The target is a HEAT repeat domain-containing protein from Eubacterium sp. AF19-12LB, and the sequence shown may be just one domain of it.

Target sequence: MKHEKVEFTKINIYAVLYNLGRKEYFDNLVSMLNSKKYQNRNSVVNSLNDIANEDNKDMIINLLLEHKKKETAMSVIYTINDVIKEIEEMDDDDEESDE

The binder is a 120-residue nanobody, which starts as: EVQLAESGGGLVEPGGSLRLSCAASGRIDGIILMGWGRQAPGKQRELVATIVDDGMKIYVDSVKGRFTISRDNAKNTVYLQMNSLKPEDTAVYYCNAARLLGYSSYELSWGQGTQVTVSS

Structure prediction before any mutation:
Amino acid sequence: MKHEKVEFTKINIYAVLYNLGRKEYFDNLVSMLNSKKYQNRNSVVNSLNDIANEDNKDMIINLLLEHKKKETAMSVIYTINDVIKEIEEMDDDDEESDE
Amino acid sequence: EVQLAESGGGLVEPGGSLRLSCAASGRIDGIILMGWGRQAPGKQRELVATIVDDGMKIYVDSVKGRFTISRDNAKNTVYLQMNSLKPEDTAVYYCNAARLLGYSSYELSWGQGTQVTVSS
Repeated sequence: MKHEKVEFTKINIYAVLYNLGRKEYFDNLVSMLNSKKYQNRNSVVNSLNDIANEDNKDMIINLLLEHKKKETAMSVIYTINDVIKEIEEMDDDDEESDE
Repeated sequence: EVQLAESGGGLVEPGGSLRLSCAASGRIDGIILMGWGRQAPGKQRELVATIVDDGMKIYVDSVKGRFTISRDNAKNTVYLQMNSLKPEDTAVYYCNAARLLGYSSYELSWGQGTQVTVSS
């Protein structure tokens, strides 16, 4: 099935499996950035935000910056910028040093 | 939300078999996978088996060839057939389900658990 609904389902399955501890599905999720439909590429970018944590955030940011160089859909580019900003801000809520 | 009800646990001798069942109810539209995790005393929960909505099955290596996951879509029920049970399979077994909520959003639910004890 080449329908974009099938690809959305796969993207979310890979994200769920990653969050459940099956880290080997990270590469499957990232591979969906090759989707011909910009809506699916947006879904991948948002799913990378969902799985982001202190252990993987630098890797995710680097992947997104590399993909942005070849991305042609402006909605995806804006989503990448927003997601990178959100991931970078994960540490800014550490109140120990600010209070 | 998804409500999950497990059954089928019990006490069995090494080499024996058990069949676990998990019925999903409530907000079951959009379930994209169901599966089983287990937690032995003093250990972290580990995934055991997952069945995806396209029928793909995923197992942890320690149970491959001994456990089989299956799903009855009409009943929204997932099963775990456990054969050749070993003492190291002793754990509380938890059913799980992931329900797609939107574009890149899902809800993960867990059941209450059912005890499986493999002992002479």

The target's site is mostly helical. It combines nonpolar residues (Phe8, Ile13, Val16, Leu17, Leu20) with polar ones (Asn12, Asn19, Ser43, Asn46, Asp50), and Arg22 adjoins them from a loop. Numbering runs sequentially along each chain and follows no antibody scheme.

All structures and binding effects here are computed predictions, not experimental measurements. Each variant makes one replacement in the binder and is compared with the current lead, initially the starting design.

## Variant 1: Leu33→Lys

Problem: Leu33, in the binder's CDR1 loop, packs against the target's Val16 and Leu17. What happens with lysine here?

Solution: The replacement is predicted to weaken binding greatly and is dropped. No reliable pose emerges, probably because a charge is costly to bury against these nonpolar residues.

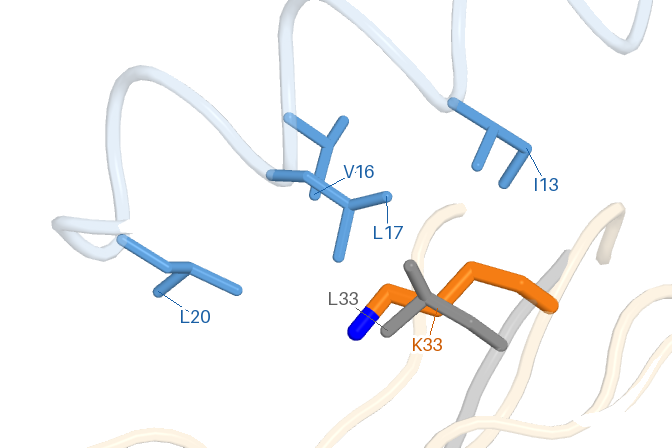
Leu33→Lys near the target's Ile13, Val16, Leu17 and Leu20, with the old side chain gray, the new one orange and target residues blue. The close-ups each come from a single predicted structure, whose polar contacts are dashed; the text goes by what most predictions agree on, which may be fewer bonds.

## Variant 2: Tyr103→Leu

Problem: Tyr103, in CDR3, rests against the target's Phe8, Gln39 and Ser43, while its backbone hydrogen-bonds to Asn12 and Ser43. How does leucine compare?

Solution: Predicted binding is essentially unchanged, so the lead stands. Leucine keeps the Phe8 contact and the backbone bonds, suggesting that the packing on Gln39 and Ser43 is dispensable.

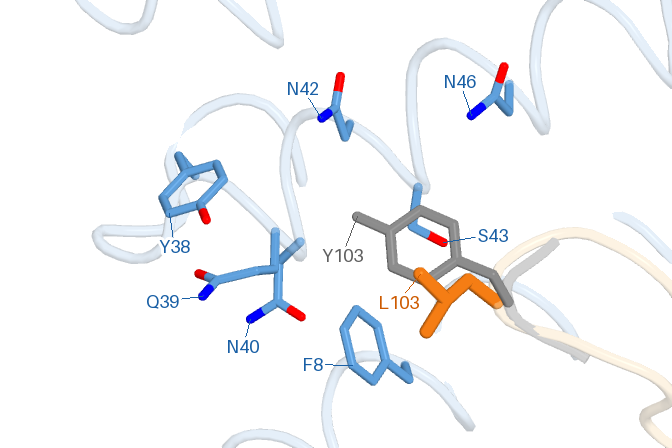
Tyr103→Leu among target residues including Phe8, Gln39 and Ser43.

## Variant 3: Tyr59→Ile

Problem: Tyr59, in CDR2, grazes the target's Arg22. What does isoleucine do?

Solution: It leaves predicted binding about level and is not kept. Ile59 has no lasting target contact, so the original touch probably contributes little.

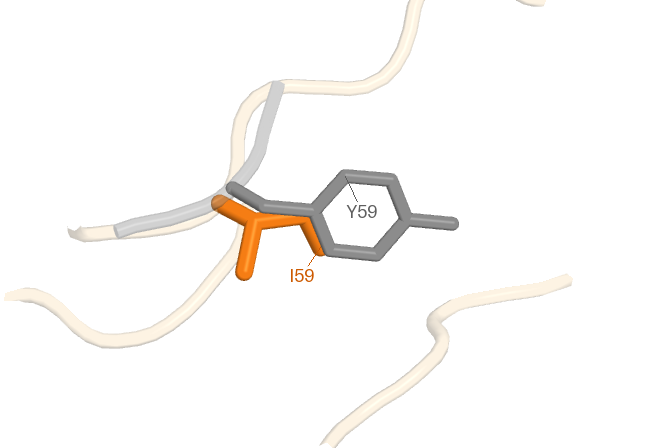
Tyr59→Ile, with no target residue near enough to draw.

## Variant 4: Tyr106→Leu

Problem: Tyr106, in CDR3, lies against the target's Val16 and hydrogen-bonds to Asn19 and Asp50. What follows from leucine?

Solution: This variant is predicted to destabilize the complex and is set aside. Its pose is uncertain. Leucine lacks both the broad ring and the hydroxyl, and either loss could matter.

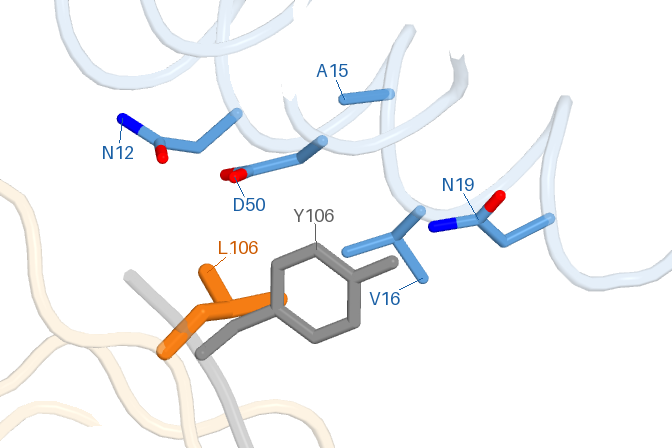
Tyr106→Leu beside the target's Val16, Asn19 and Asp50.

## Variant 5: Leu33→Phe

Problem: Leu33 sits on the target's Val16 and Leu17. How does phenylalanine, also nonpolar, fare?

Solution: It is predicted to weaken binding sharply, so leucine stays. No dependable pose is found. Being nonpolar seems insufficient, perhaps because a rigid ring does not fit the space.

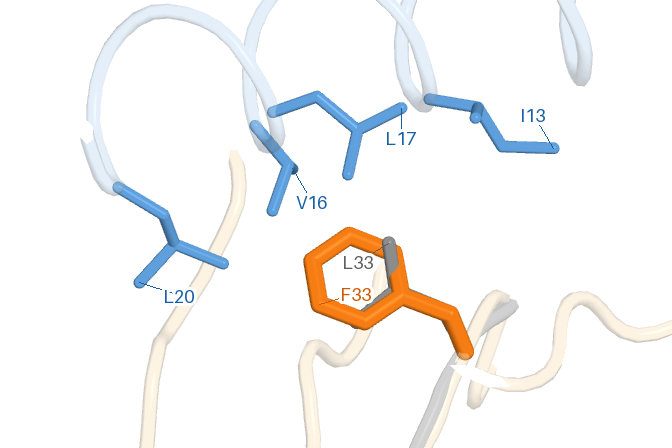
Leu33→Phe laid onto the earlier design's pose, near the target's Val16 and Leu17.

## Variant 6: Leu108→Val

Problem: Leu108, in CDR3, contacts the target's Leu20. What does the shorter valine change?

Solution: Predicted stability holds steady, and the lead remains. Valine still reaches Leu20, and the binder's Tyr106 picks up the target's Ala15. Either aliphatic side chain appears adequate.

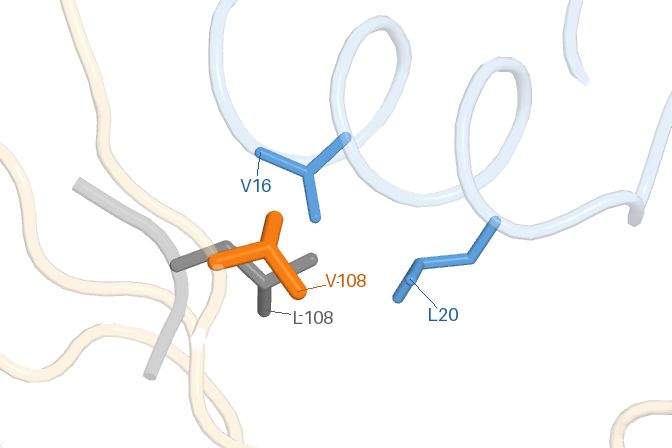
Leu108→Val beside the target's Val16 and Leu20.

## Variant 7: Tyr106→Trp

Problem: Tyr106 packs on the target's Val16 and bonds to Asn19 and Asp50. What happens with tryptophan?

Solution: Binding is predicted to stay much the same, and tyrosine is retained. Tryptophan covers Asn12, Val16 and Asn19 without the hydrogen bonds, while the binder's Ser104 loses the target's Asn46. Wider ring packing may offset these losses.

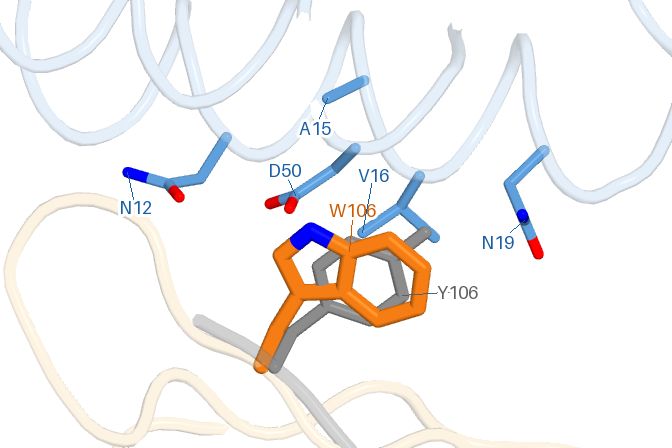
Tyr106→Trp near the target's Asn12, Val16, Asn19 and Asp50.

## Variant 8: Tyr103→Ser

Problem: Tyr103 touches the target's Phe8, Gln39 and Ser43, with backbone bonds to Asn12 and Ser43. What is the effect of serine?

Solution: Serine is predicted to strengthen binding, and this variant becomes the current lead. The Phe8 contact and backbone bonds persist. A compact side chain may let the loop settle more comfortably, though no new contact explains the gain.

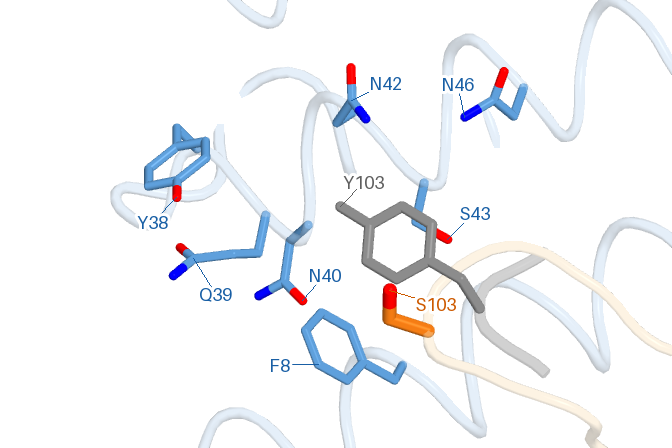
Tyr103→Ser among target residues including Phe8, Gln39 and Ser43.

## Variant 9: Asn96→Asp

Problem: Asn96, at the base of CDR3, has no stable contact with the target. What does aspartate do there?

Solution: It is predicted to destabilize the complex and is discarded. Asp96 makes no stable contact either, so the contacts offer no explanation. The new charge might disturb the loop's base.

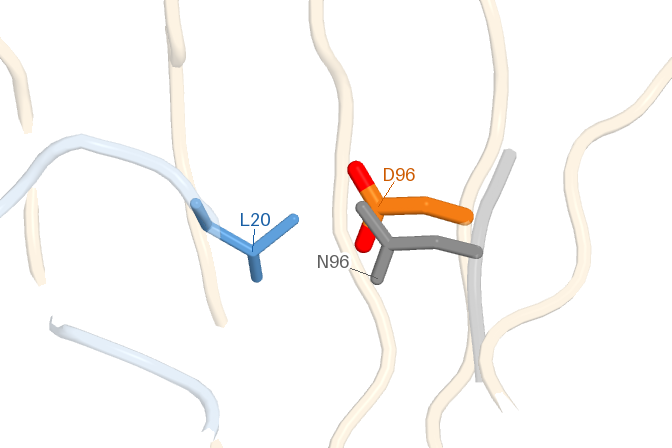
Asn96→Asp with the target's Leu20.

## Variant 10: Tyr106→His

Problem: In the current lead, Tyr106 packs against the target's Asn12 and Val16 and bonds to Asn19 and Asp50. How does histidine compare?

Solution: The replacement is predicted to weaken binding, so tyrosine stays. Histidine touches Ala15 and Val16 and bonds to Asp50, but loses Asn12 and Asn19. The binder's Ile32 and Leu33 also lose the target's Thr9 and Ile13, respectively. Since tryptophan manages without hydrogen bonds, histidine's smaller ring is a plausible cause.

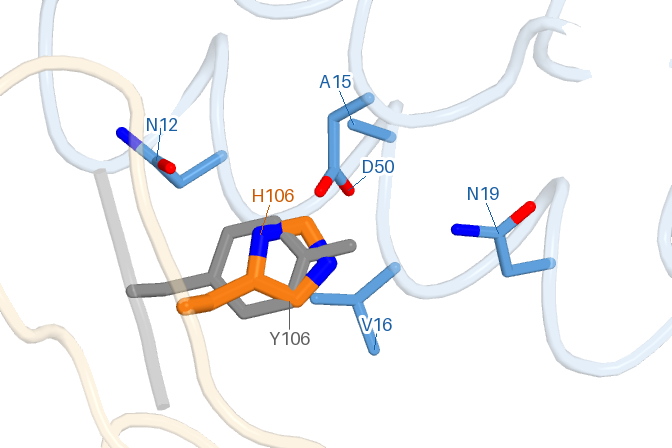
Tyr106→His near the target's Ala15, Val16, Asn19 and Asp50.

## Variant 11: Leu33→Trp

Problem: Leu33 now lies against the target's Ile13 and Val16. What does tryptophan bring?

Solution: It is predicted to destabilize the complex severely and is dropped. The binder cannot be placed with confidence. As with phenylalanine, the ring probably crowds a space suited to leucine.

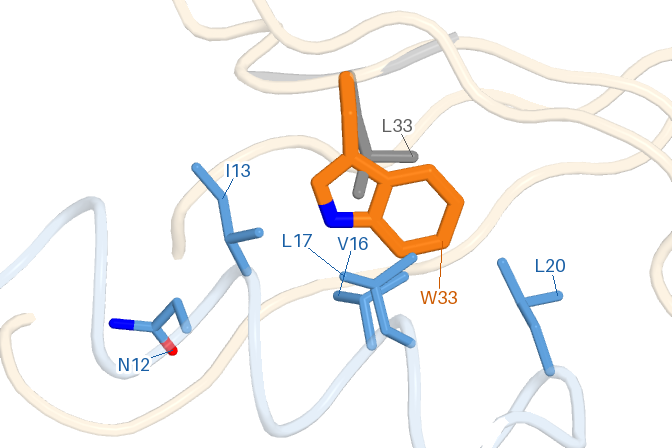
Leu33→Trp laid onto the earlier design's pose, near the target's Ile13, Val16 and Leu17.

## Variant 12: Tyr106→Leu

Problem: Tyr106 contacts the target's Asn12, Val16, Asn19 and Asp50. How does leucine fare now that the binder carries Ser103?

Solution: This time it is predicted to weaken binding greatly, and the lead stands. Again no trustworthy pose appears, supporting the inference that this position needs a large aromatic ring.

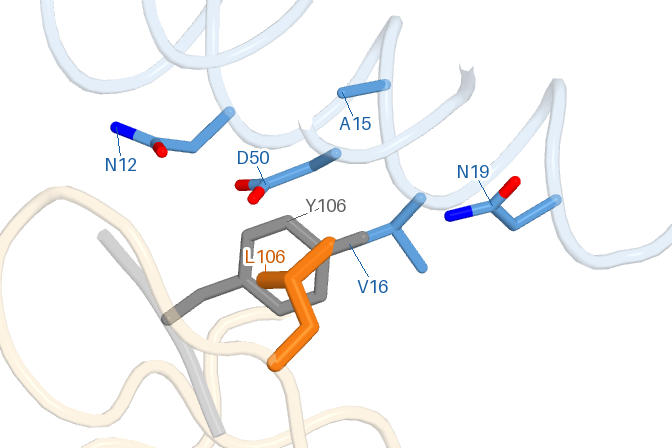
Tyr106→Leu near the target's Asn12, Val16, Asn19 and Asp50.

## Variant 13: Ser103→Asp

Problem: Ser103 touches the target's Phe8, and its backbone bonds to Asn12 and Ser43. What does a negative charge do?

Solution: Predicted binding barely moves, so serine remains. Aspartate preserves these contacts, while the binder's Leu33 trades the target's Ile13 for Leu17. The charge seems tolerable, perhaps because the bonds come from the backbone.

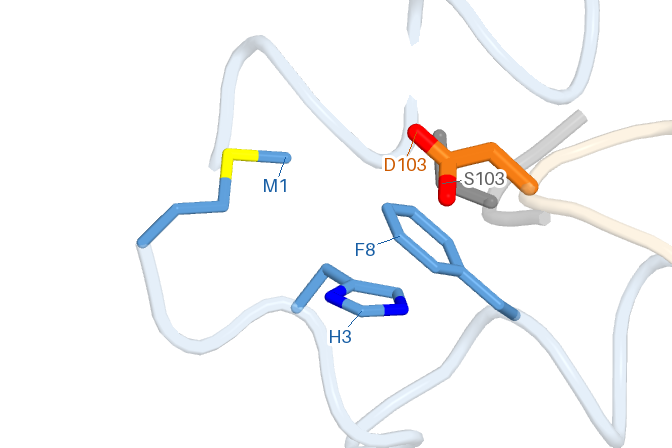
Ser103→Asp with the target's Met1, His3 and Phe8.

## Variant 14: Asp53→Ser

Problem: Asp53, in CDR2, brushes the target's Thr9 and Ile13. What happens with serine?

Solution: The replacement is predicted to stabilize the complex and joins Ser103 in the current lead. Serine touches the same residues just as lightly, while the binder's Leu33 gains the target's Leu17. Removing a charge beside nonpolar Ile13 may ease packing.

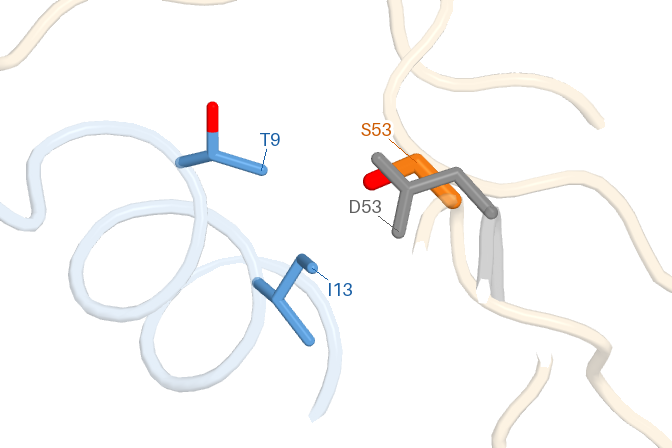
Asp53→Ser beside the target's Thr9 and Ile13.

## Variant 15: Ser104→Lys

Problem: Ser104, in CDR3, nestles against the target's Ser43 and Asn46. What follows from lysine?

Solution: Lysine is predicted to weaken binding and is not kept. It only skims Phe8. The binder's Ser103 loses its backbone bonds to the target's Asn12 and Ser43, and Ser105 loses its own to Asn12. The long side chain probably displaces the loop.

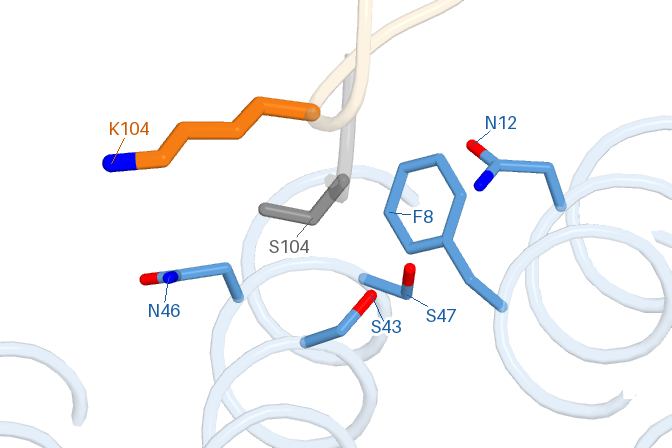
Ser104→Lys near the target's Phe8, Asn12, Ser43 and Asn46.

## Variant 16: Ser103→Pro

Problem: Ser103 meets the target's Phe8 and bonds through its backbone to Asn12 and Ser43. What does proline do?

Solution: Proline is predicted to strengthen binding, giving a new current lead that also carries Ser53. The contacts are unchanged, so they do not explain the gain. Proline's compact ring may hold the backbone in its bonding shape, with the carbonyl oxygen still free to accept hydrogen bonds.

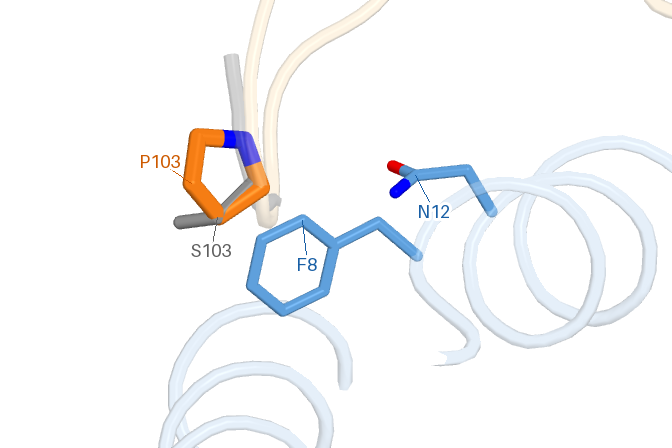
Ser103→Pro beside the target's Phe8 and Asn12.

## Variant 17: Gly30→Asn

Problem: Gly30, in CDR1, makes no persistent target contact. What does asparagine change?

Solution: No real shift in binding is predicted, and glycine stays. Asn30 also forms no lasting contact, probably because it lies outside the interface.

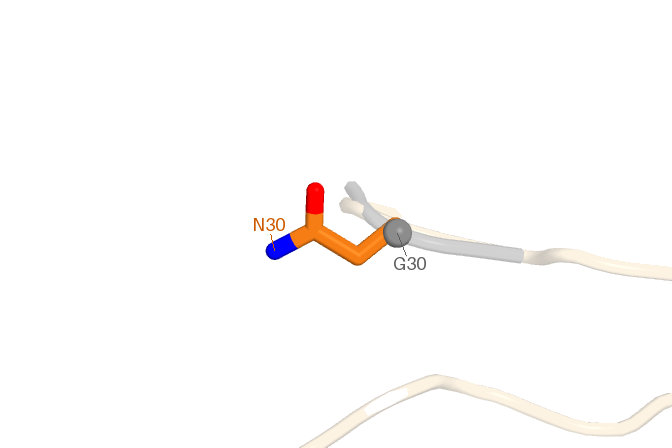
Gly30→Asn, with no target residue near enough to draw.

## What the target wants

The best design is variant 16, which differs from the start by Asp53→Ser + Tyr103→Pro. It is predicted to bind far more strongly than the starting design, with moderate confidence in the modelled interface.

Final sequence: EVQLAESGGGLVEPGGSLRLSCAASGRIDGIILMGWGRQAPGKQRELVATIVSDGMKIYVDSVKGRFTISRDNAKNTVYLQMNSLKPEDTAVYYCNAARLLGPSSYELSWGQGTQVTVSS

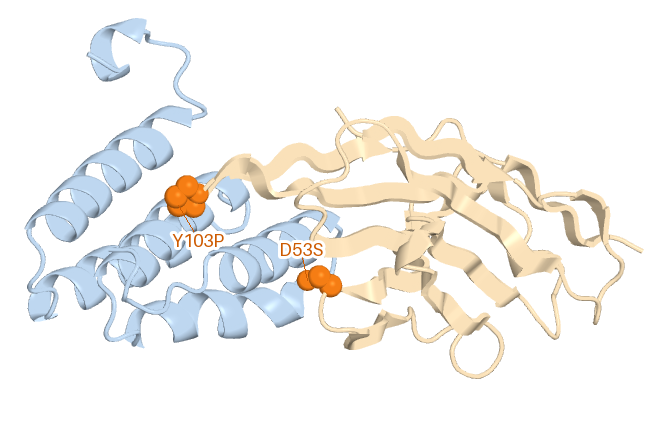
The final complex, with the target pale blue, the binder pale orange and side chains that differ from the start as orange spheres.

The predictions favor aliphatic side chains over the target's nonpolar stripe of Ile13, Val16, Leu17 and Leu20. The binder's Leu33 is especially sensitive, while position 108 accepts leucine or valine. Ile32, Leu47, Val52, Ile58, Ala98 and Trp110 also cover this stripe, though their preferences are untested. At its edge, binder position 53 does better with serine than aspartate.

Near the target's Asn12 and Ser43, the predictions favor preserving the hydrogen bonds from binder residues 103 to 105. That means a compact residue at 103, with proline the best tried, and a small serine at 104. Binder position 106 calls for a large aromatic ring against the target's Val16, either tyrosine, which also bonds to Asn19 and Asp50, or tryptophan.

The replacements to avoid, on these predictions, are lysine or aromatic rings at binder position 33, aspartate at 96, lysine at 104, and leucine or histidine at 106.